# Shaping an antibody Fv against CspA

The target is the cold-shock protein CspA from Nocardia, or possibly one domain of it: MPEGSVKWFNIERGFGFIANDDGSDIYVHYTEIPSNRKNEDGYRYLRPEERVEFEIADGENDRLKAIDIRLVN

The starting binder is an antibody Fv, made of heavy chain (HC) and light chain (LC) variable domains: VH: QVQLVQSGAEVKKPGSSVKVSCKASGGDSDFRSTFMSWVRQAPGQGLEWMGGILPVIDTINYAQKFQGRVTITADESTSTAYMELSSLRSEDTAVYYCARHDYRTNEDVWGQGTTVTVSS VL: DIQMTQSPSSVSTSVGDRVTITCRASQDISKLLAWYQQKPGKAPKLLIYDASNLQSGVPSRFSGSGSGTDFTLTISTLQPEDFATYYCQQDSLFTWTFGGGTKVDIK

Modelled complex:
Amino acid sequence: MPEGSVKWFNIERGFGFIANDDGSDIYVHYTEIPSNRKNEDGYRYLRPEERVEFEIADGENDRLKAIDIRLVN
Amino acid sequence: QVQLVQSGAEVKKPGSSVKVSCKASGGDSDFRSTFMSWVRQAPGQGLEWMGGILPVIDTINYAQKFQGRVTITADESTSTAYMELSSLRSEDTAVYYCARHDYRTNEDVWGQGTTVTVSS
Amino acid sequence: DIQMTQSPSSVSTSVGDRVTITCRASQDISKLLAWYQQKPGKAPKLLIYDASNLQSGVPSRFSGSGSGTDFTLTISTLQPEDFATYYCQQDSLFTWTFGGGTKVDIK
Repeated sequence: MPEGSVKWFNIERGFGFIANDDGSDIYVHYTEIPSNRKNEDGYRYLRPEERVEFEIADGENDRLKAIDIRLVN
Repeated sequence: QVQLVQSGAEVKKPGSSVKVSCKASGGDSDFRSTFMSWVRQAPGQGLEWMGGILPVIDTINYAQKFQGRVTITADESTSTAYMELSSLRSEDTAVYYCARHDYRTNEDVWGQGTTVTVSS
Repeated sequence: DIQMTQSPSSVSTSVGDRVTITCRASQDISKLLAWYQQKPGKAPKLLIYDASNLQSGVPSRFSGSGSGTDFTLTISTLQPEDFATYYCQQDSLFTWTFGGGTKVDIK
């Protein structure tokens, strides 16, 4: 099960990157963040350095993306 | 800091095409997180967005006014974006800017502008 | 395309005055609105992003507010270098739309 740390996430735009533990950077879209994890304004969010588990899926043009984000506590 | 350097001024005849380049250099830039836009400004007029590209999700969007006449491309290996405007008319006489916004850092940089003059 | 209605189109004012410029979006754009300053012969310069965040290096006399459809740029105490044209710009759905601009001139 891939694990990594959130590198950065732009809450207003709804996307960012995870630093996968294998050394790669993986794109993440807000729709993959648990729907009950929202800030005061109702935006889904991740914070830098948060630990996450995720699946890796093929995006368009051979790019990889993170799906099904779960926070590791 | 990142700099955007655009290709030089062009004088064109009606009905022809123009292709303007915009090369990013310097700085600690992640091309994947940047939105590259093309904006024009006719003499004495306001700013008019033409389109933009966000490479990370292969998104290219055009303003409705320019759909069908403008083509925006990017070459990640050379950090260069291109805008081609076809079927030129005198109304297309303007300064054409490229602009880059980095969603990771909120850095915002504009090129120096490229003057395109369309005359018979 | 999202339309941005900016007002006033011009203002004649003096150093030290408070200047207020407004923009209205044709649909809800959340806080995804920027303000730019442009001087003649120069490229635009970003002042404020995401409605209220001051860009690095921009003086604190500039402030932005609003969410949804109605947005305001305020210059609390106009300085001589602030005579310029100002544009609002929406940045939602990876598209941009500029307002028509507001020229701030010396009275």

The site takes in CspA strand residues K7, W8, N10, F15, F17, D25, Y27, E60 and R63, along with loop residues E12, R13, Y43 and N61. It mixes aromatic rings with charges of both signs. Binder residues carry an HC or LC label and are numbered sequentially along each chain, without an antibody numbering scheme. Unlabelled residues belong to the target.

Every structure and binding verdict here comes from computation, and none from measurement. Each candidate is built from the best design so far, called the reference, and compared with it. The first reference is the starting Fv, which has no reliable modelled position on CspA.

## The loops facing N61, R13 and W8

Would you estimate that HC D58→M improves, impairs or maintains binding?

Result: Likely maintains, as the prediction hardly moves.

In this candidate, the CDR-H2 methionine rests against N61 and hydrogen-bonds to it through the backbone. That bond needs no particular side chain, and the starting Fv offers no trustworthy contacts for comparison. The change is not kept.

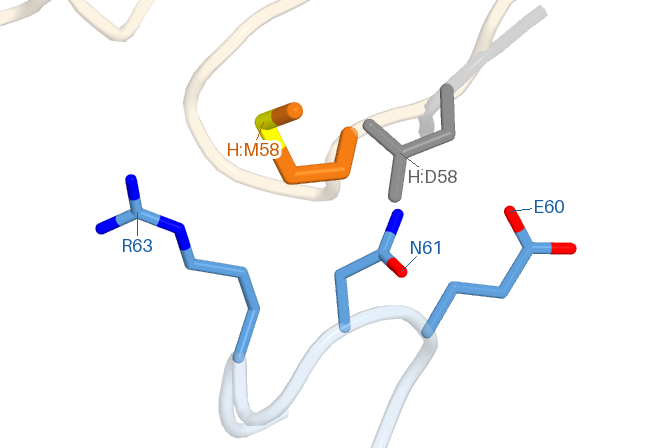
HC D58→M with target E60, N61 and R63, showing the old side chain in gray, the new one in orange and target residues in blue. Each close-up shows one of several predicted models, with close polar atoms joined by dashes; the text follows the consensus of the predictions, so the two can differ.

Does the LC L32→V/D50→E candidate hold onto the target as well as the reference?

Result: Yes, about as well, according to the model.

LC V32 in CDR-L1 only grazes R13. LC E50 in CDR-L2 forms a salt bridge with R13 but also presses against the negatively charged E12, so attraction and repulsion may cancel. The starting Fv remains the reference.

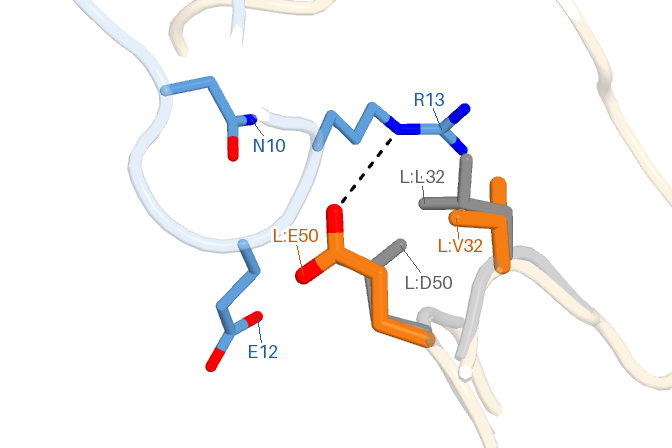
LC L32→V/D50→E with target N10, E12 and R13, the old binder laid onto the new pose.

What's the binding verdict on HC R104→E?

Result: Favorable, with stronger predicted binding.

The new CDR-H3 glutamate lies against W8, and the Fv now has a defined pose. Swapping a positive charge for a negative one may suit a surface that carries K7 and R13, although HC E104 forms no salt bridge with either. This candidate becomes the reference.

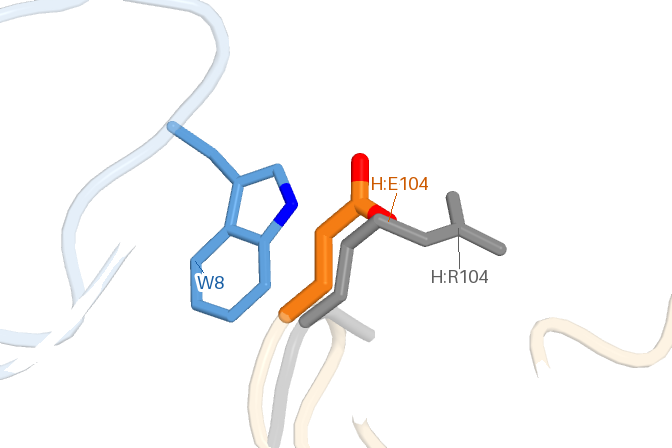
HC R104→E beside target W8.

## Around R13 and the aromatic face

Is LC L32→F/D91→E likely to improve, impair or maintain binding?

Result: It is predicted to impair binding.

In the reference, LC L32 packs against E12 and R13. LC D91 in CDR-L3 holds R13 through packing, a salt bridge and a backbone hydrogen bond. With both side chains enlarged, the model no longer places the Fv reliably. Crowding around R13 is plausible, but neither change can be blamed individually, and both are dropped.

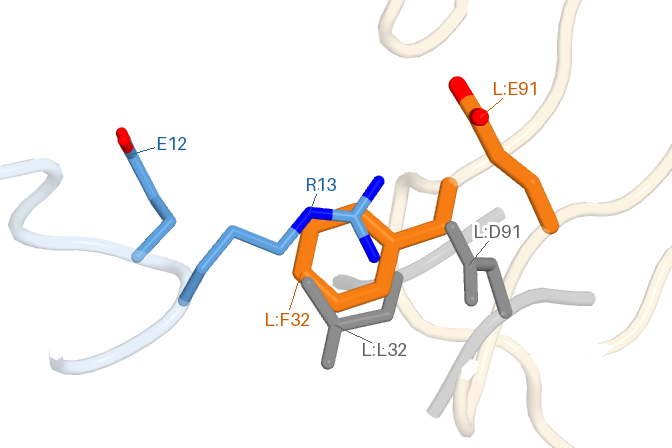
LC L32→F/D91→E with target E12 and R13.

With HC S33→K/LC D91→N, does the Fv hold on as well as before?

Result: No, it is expected to hold on far less well.

The pair replaces a small CDR-H1 serine that touches W8 with a long, positive side chain, and removes the charge that pairs with R13. The resulting pose is too uncertain to show which change matters, or whether the trouble lies in the combination. The reference stands.

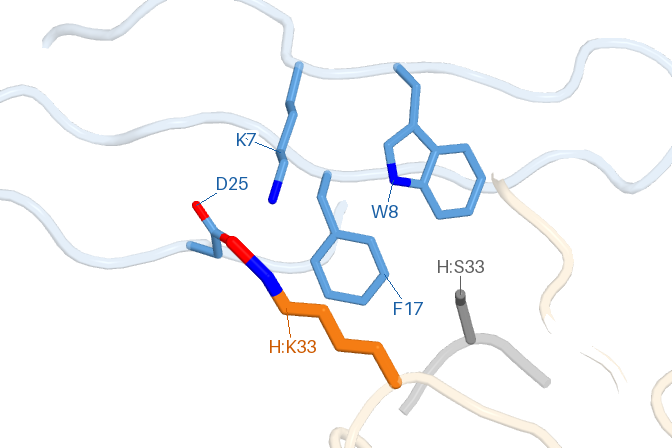
HC S33→K with target K7, W8, F17 and D25.

What's the verdict on HC V56→L/D58→L?

Result: Unfavorable, with weaker computed binding.

HC V56 sits against the rings of F17 and Y27, while HC D58 hydrogen-bonds to N61 and forms a salt bridge with R63. Leucine adds bulk at the first position and cannot make those polar side-chain interactions at the second. Either could explain why this candidate lacks a dependable pose, and it is set aside.

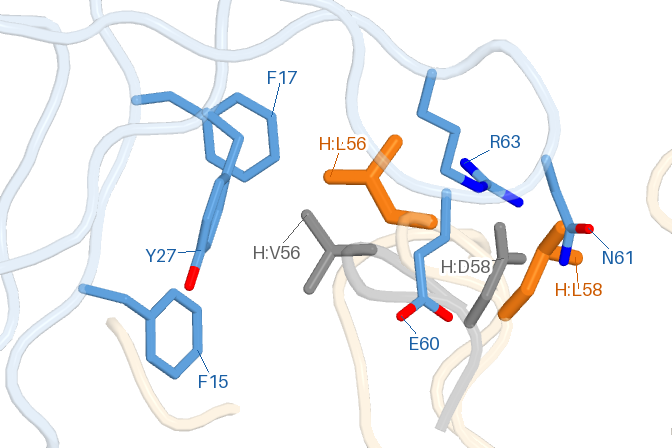
HC V56→L/D58→L with target F15, F17, Y27, E60, N61 and R63, the candidate laid onto the earlier design's pose.

Would you expect HC R32→Y/S33→K to improve, impair or maintain binding?

Result: Likely improves, going by the prediction.

Before, HC R32 both packs on F17 and forms a salt bridge with D25. Now two CDR-H1 residues share the work. HC Y32 lies against F17 and R63, while HC K33 gives up the serine's W8 contact to reach F17 and take over the D25 salt bridge. Like the old arginine, it sits near the positive K7.

Elsewhere, the backbone hydrogen bond from HC P55 moves from R63 to N61, HC D58 loses its hydrogen bond to N61, and HC Y103 gains contact with N10. The lysine that appeared in a much weaker prediction alongside LC N91 is evidently acceptable in this setting, perhaps because it no longer has an arginine next door. Both changes enter the reference.

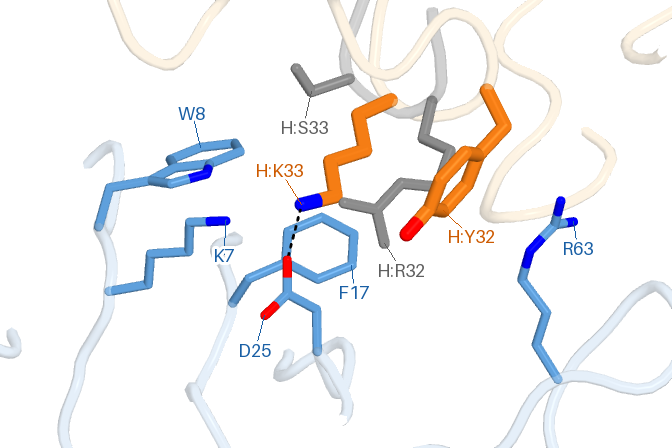
HC R32→Y/S33→K with target K7, W8, F17, D25 and R63.

## The light chain at Y43 and F15

Does LC S30→L keep as good a hold on CspA?

Result: No, the modelled hold is weaker.

The CDR-L1 serine hydrogen-bonds to Y43. Leucine still touches that tyrosine but has no hydroxyl, which suggests that the polar bond is worth more here than hydrophobic contact. Serine stays.

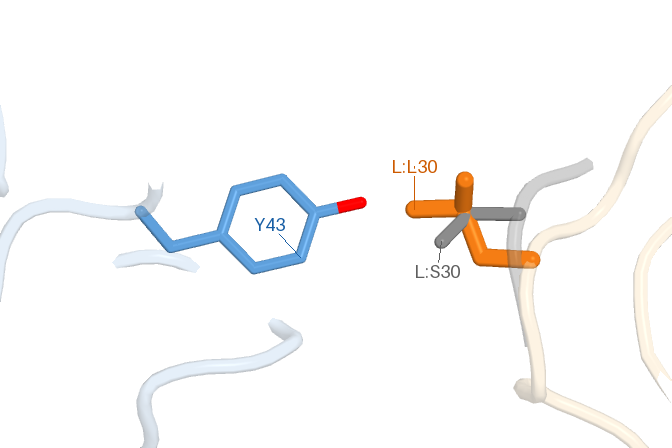
LC S30→L beside target Y43.

What's the binding verdict on LC F94→L?

Result: Strongly unfavorable, with much weaker predicted binding.

LC F94 in CDR-L3 packs against F15, whereas leucine makes no lasting contact with the target. HC L54 picks up a contact with F15, and HC Y103 loses its contact with N10. The reach and flat face of the phenylalanine ring appear to matter more than hydrophobicity alone, so it is retained.

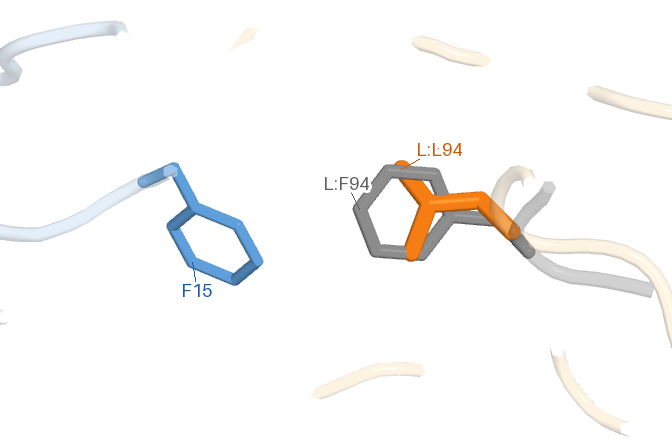
LC F94→L beside target F15.

## CDR-H1 and CDR-H2 across the strands

Is HC P55→I likely to improve, impair or maintain binding?

Result: It is predicted to improve binding.

Proline and isoleucine both make a backbone hydrogen bond to N61, so the direct contacts do not explain the gain. Removing proline's constraint may let CDR-H2 settle differently, and a close approach between the negative charges of HC D30 and target D25 disappears. The reference now carries HC I55.

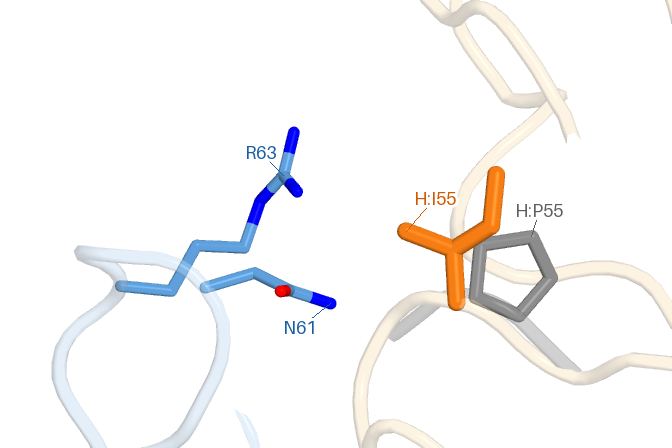
HC P55→I with target N61 and R63.

Does the HC K33→Q/D58→G candidate hold on as well as the reference?

Result: No, it is computed to hold on less well.

Glutamine keeps the F17 contact and avoids the like charge of K7, but reduces the D25 salt bridge to a hydrogen bond. Glycine trades an aspartate's contact with the similarly charged E60 for a backbone hydrogen bond to N61. HC D30 gains a salt bridge with K7 while moving close to D25 again, and HC E104 loses a hydrogen bond to W8.

The weaker pairing with D25 and a more flexible CDR-H2 are both possible causes. Neither change is kept.

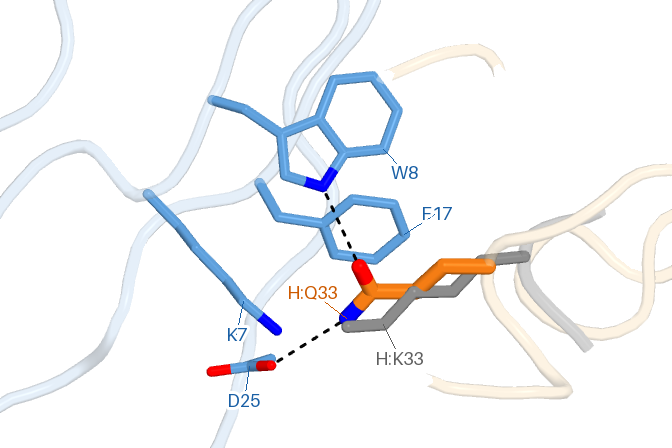
HC K33→Q with target K7, W8, F17 and D25.

What's the verdict on HC Y32→R/V56→A?

Result: Unfavorable, and the predicted loss is large.

Arginine returns to its original position, now beside HC K33, and finds no stable partner in place of the tyrosine's contacts with F17 and R63. Alanine still touches F17 but falls short of Y27. HC I55 also loses its bond to N61, and a new salt bridge between HC D58 and R63 apparently cannot compensate. Both changes thin the packing on the aromatic face, and the reference stays as it is.

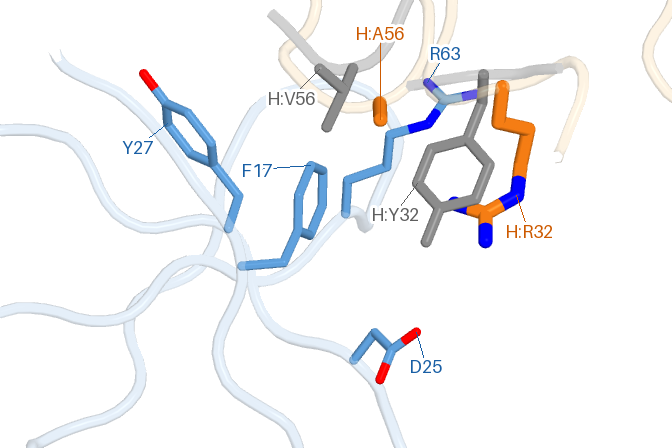
HC Y32→R/V56→A with target F17, D25, Y27 and R63.

Would you estimate that HC Y32→I/D58→V improves, impairs or maintains binding?

Result: Likely impairs, by a wide margin in the model.

Isoleucine keeps the contact with R63 but loses F17. Valine packs against E60 without the aspartate's charge repulsion, yet the interface also loses the HC I55 bond to N61 and the HC Y103 contact with W8. The missing ring is a reasonable suspect, though this pair cannot isolate it. The candidate is dropped.

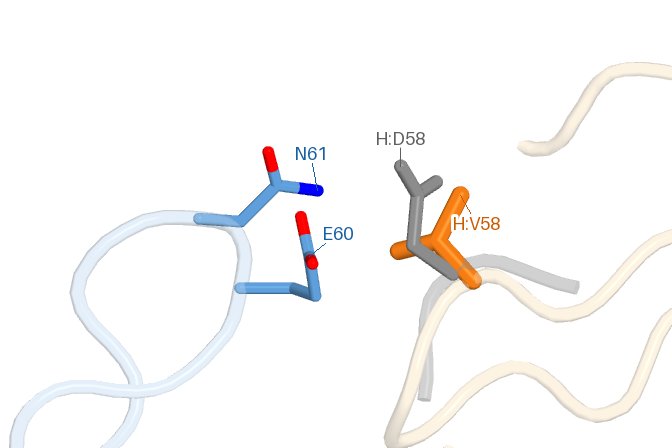
HC D58→V with target E60 and N61.

With HC Y32→N alone, does the Fv hold on as well as before?

Result: No, its predicted hold is far weaker.

Asparagine makes no persistent contact where tyrosine spans F17 and R63. The effects spread: HC V56 leaves Y27, HC Y103 leaves W8, and CDR-H2 rearranges its hydrogen bonds to N61 and R63. This single change shows the tyrosine's importance in the model. Together with the arginine and isoleucine candidates, it suggests that the ring helps seat the neighboring loops, and HC Y32 stays.

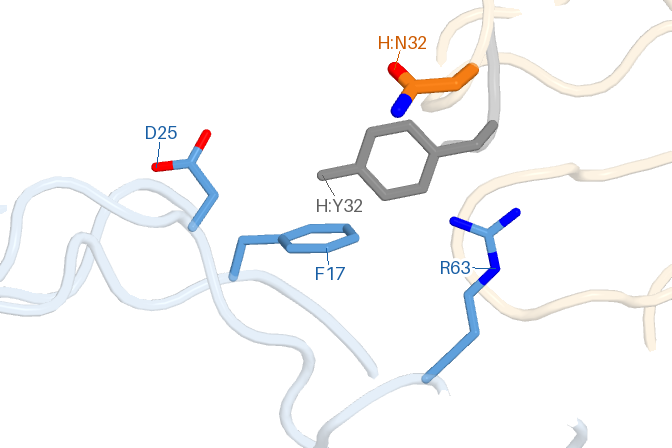
HC Y32→N with target F17, D25 and R63.

## CDR-H3 and the CDR-L3 contact with R13

What's the binding verdict on HC T105→D/LC D91→N?

Result: Strongly favorable, with much stronger predicted binding.

Neither threonine nor aspartate at HC 105 makes sustained contact with CspA. LC N91 replaces the salt bridge to R13 with a hydrogen bond, LC L32 regains its packing on R13, and HC D30 again approaches D25. These modest shifts do not account for so large a gain. Both changes pass into the reference.

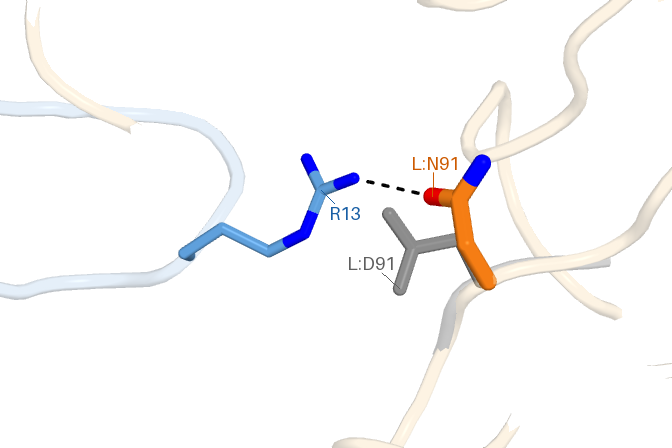
LC D91→N beside target R13.

Is the reversal LC N91→D likely to improve, impair or maintain binding?

Result: It is predicted to maintain binding.

The hydrogen bond to R13 becomes a salt bridge again with little effect, so either residue serves in this setting. Because this candidate still carries HC D105, the comparison points to HC T105→D as the main source of the preceding gain. That aspartate may act indirectly, through the shape of CDR-H3 or the Fv's overall charge. The reference keeps LC N91.

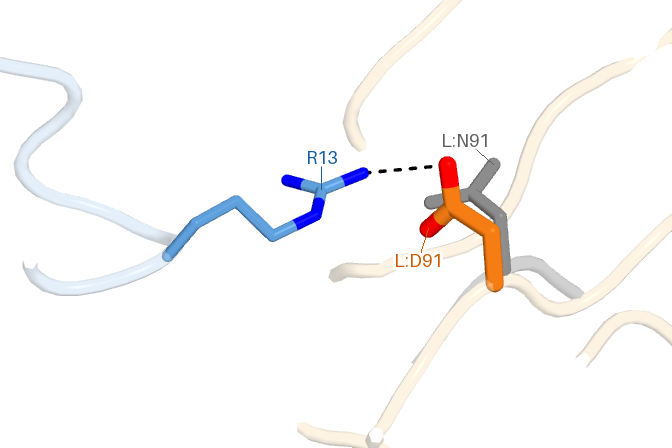
LC N91→D beside target R13.

## The whole interface

The best design carries HC R32→Y/S33→K/P55→I/R104→E/T105→D and LC D91→N. It has a confidently modelled interface and is predicted to bind far better than the starting Fv.

Its sequence is: VH: QVQLVQSGAEVKKPGSSVKVSCKASGGDSDFYKTFMSWVRQAPGQGLEWMGGILIVIDTINYAQKFQGRVTITADESTSTAYMELSSLRSEDTAVYYCARHDYEDNEDVWGQGTTVTVSS VL: DIQMTQSPSSVSTSVGDRVTITCRASQDISKLLAWYQQKPGKAPKLLIYDASNLQSGVPSRFSGSGSGTDFTLTISTLQPEDFATYYCQQNSLFTWTFGGGTKVDIK

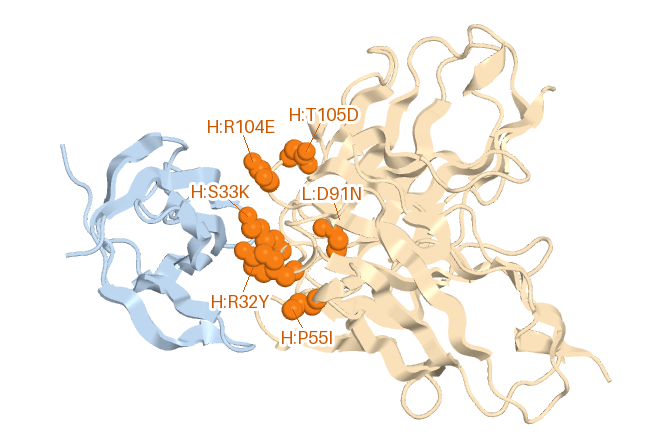
The final complex, with CspA in pale blue, the Fv in pale orange and side chains that differ from the start as orange spheres.

## What CspA wants from a binder

The predictions favor meeting CspA's aromatic residues with rings. Single changes give the clearest support for HC Y32 against F17 and R63, and for LC F94 against F15. HC Y103 spans W8, N10, R13 and F15, though it is never varied. HC V56 and HC I57 add aliphatic packing on Y27, and both larger and smaller replacements for the valine fare worse in the pairs tested.

Around that core, the modelled interface uses a positive HC K33 for D25, a small hydroxyl at LC S30 for Y43, and either asparagine or aspartate at LC 91 for R13. Framework residue HC E76 adds a salt bridge to R63. The predictions also prefer isoleucine to proline at HC 55, and acidic residues at HC 104 and 105, even though the latter has no steady contact with the target.

They argue against removing the rings at HC 32 or LC 94, trading the Y43 hydrogen bond for hydrophobic bulk, and enlarging LC 32 and LC 91 together. Nearby like charges are a poor guide on their own: the best design retains several, and no candidate that replaces HC D58 is predicted to bind better than its reference.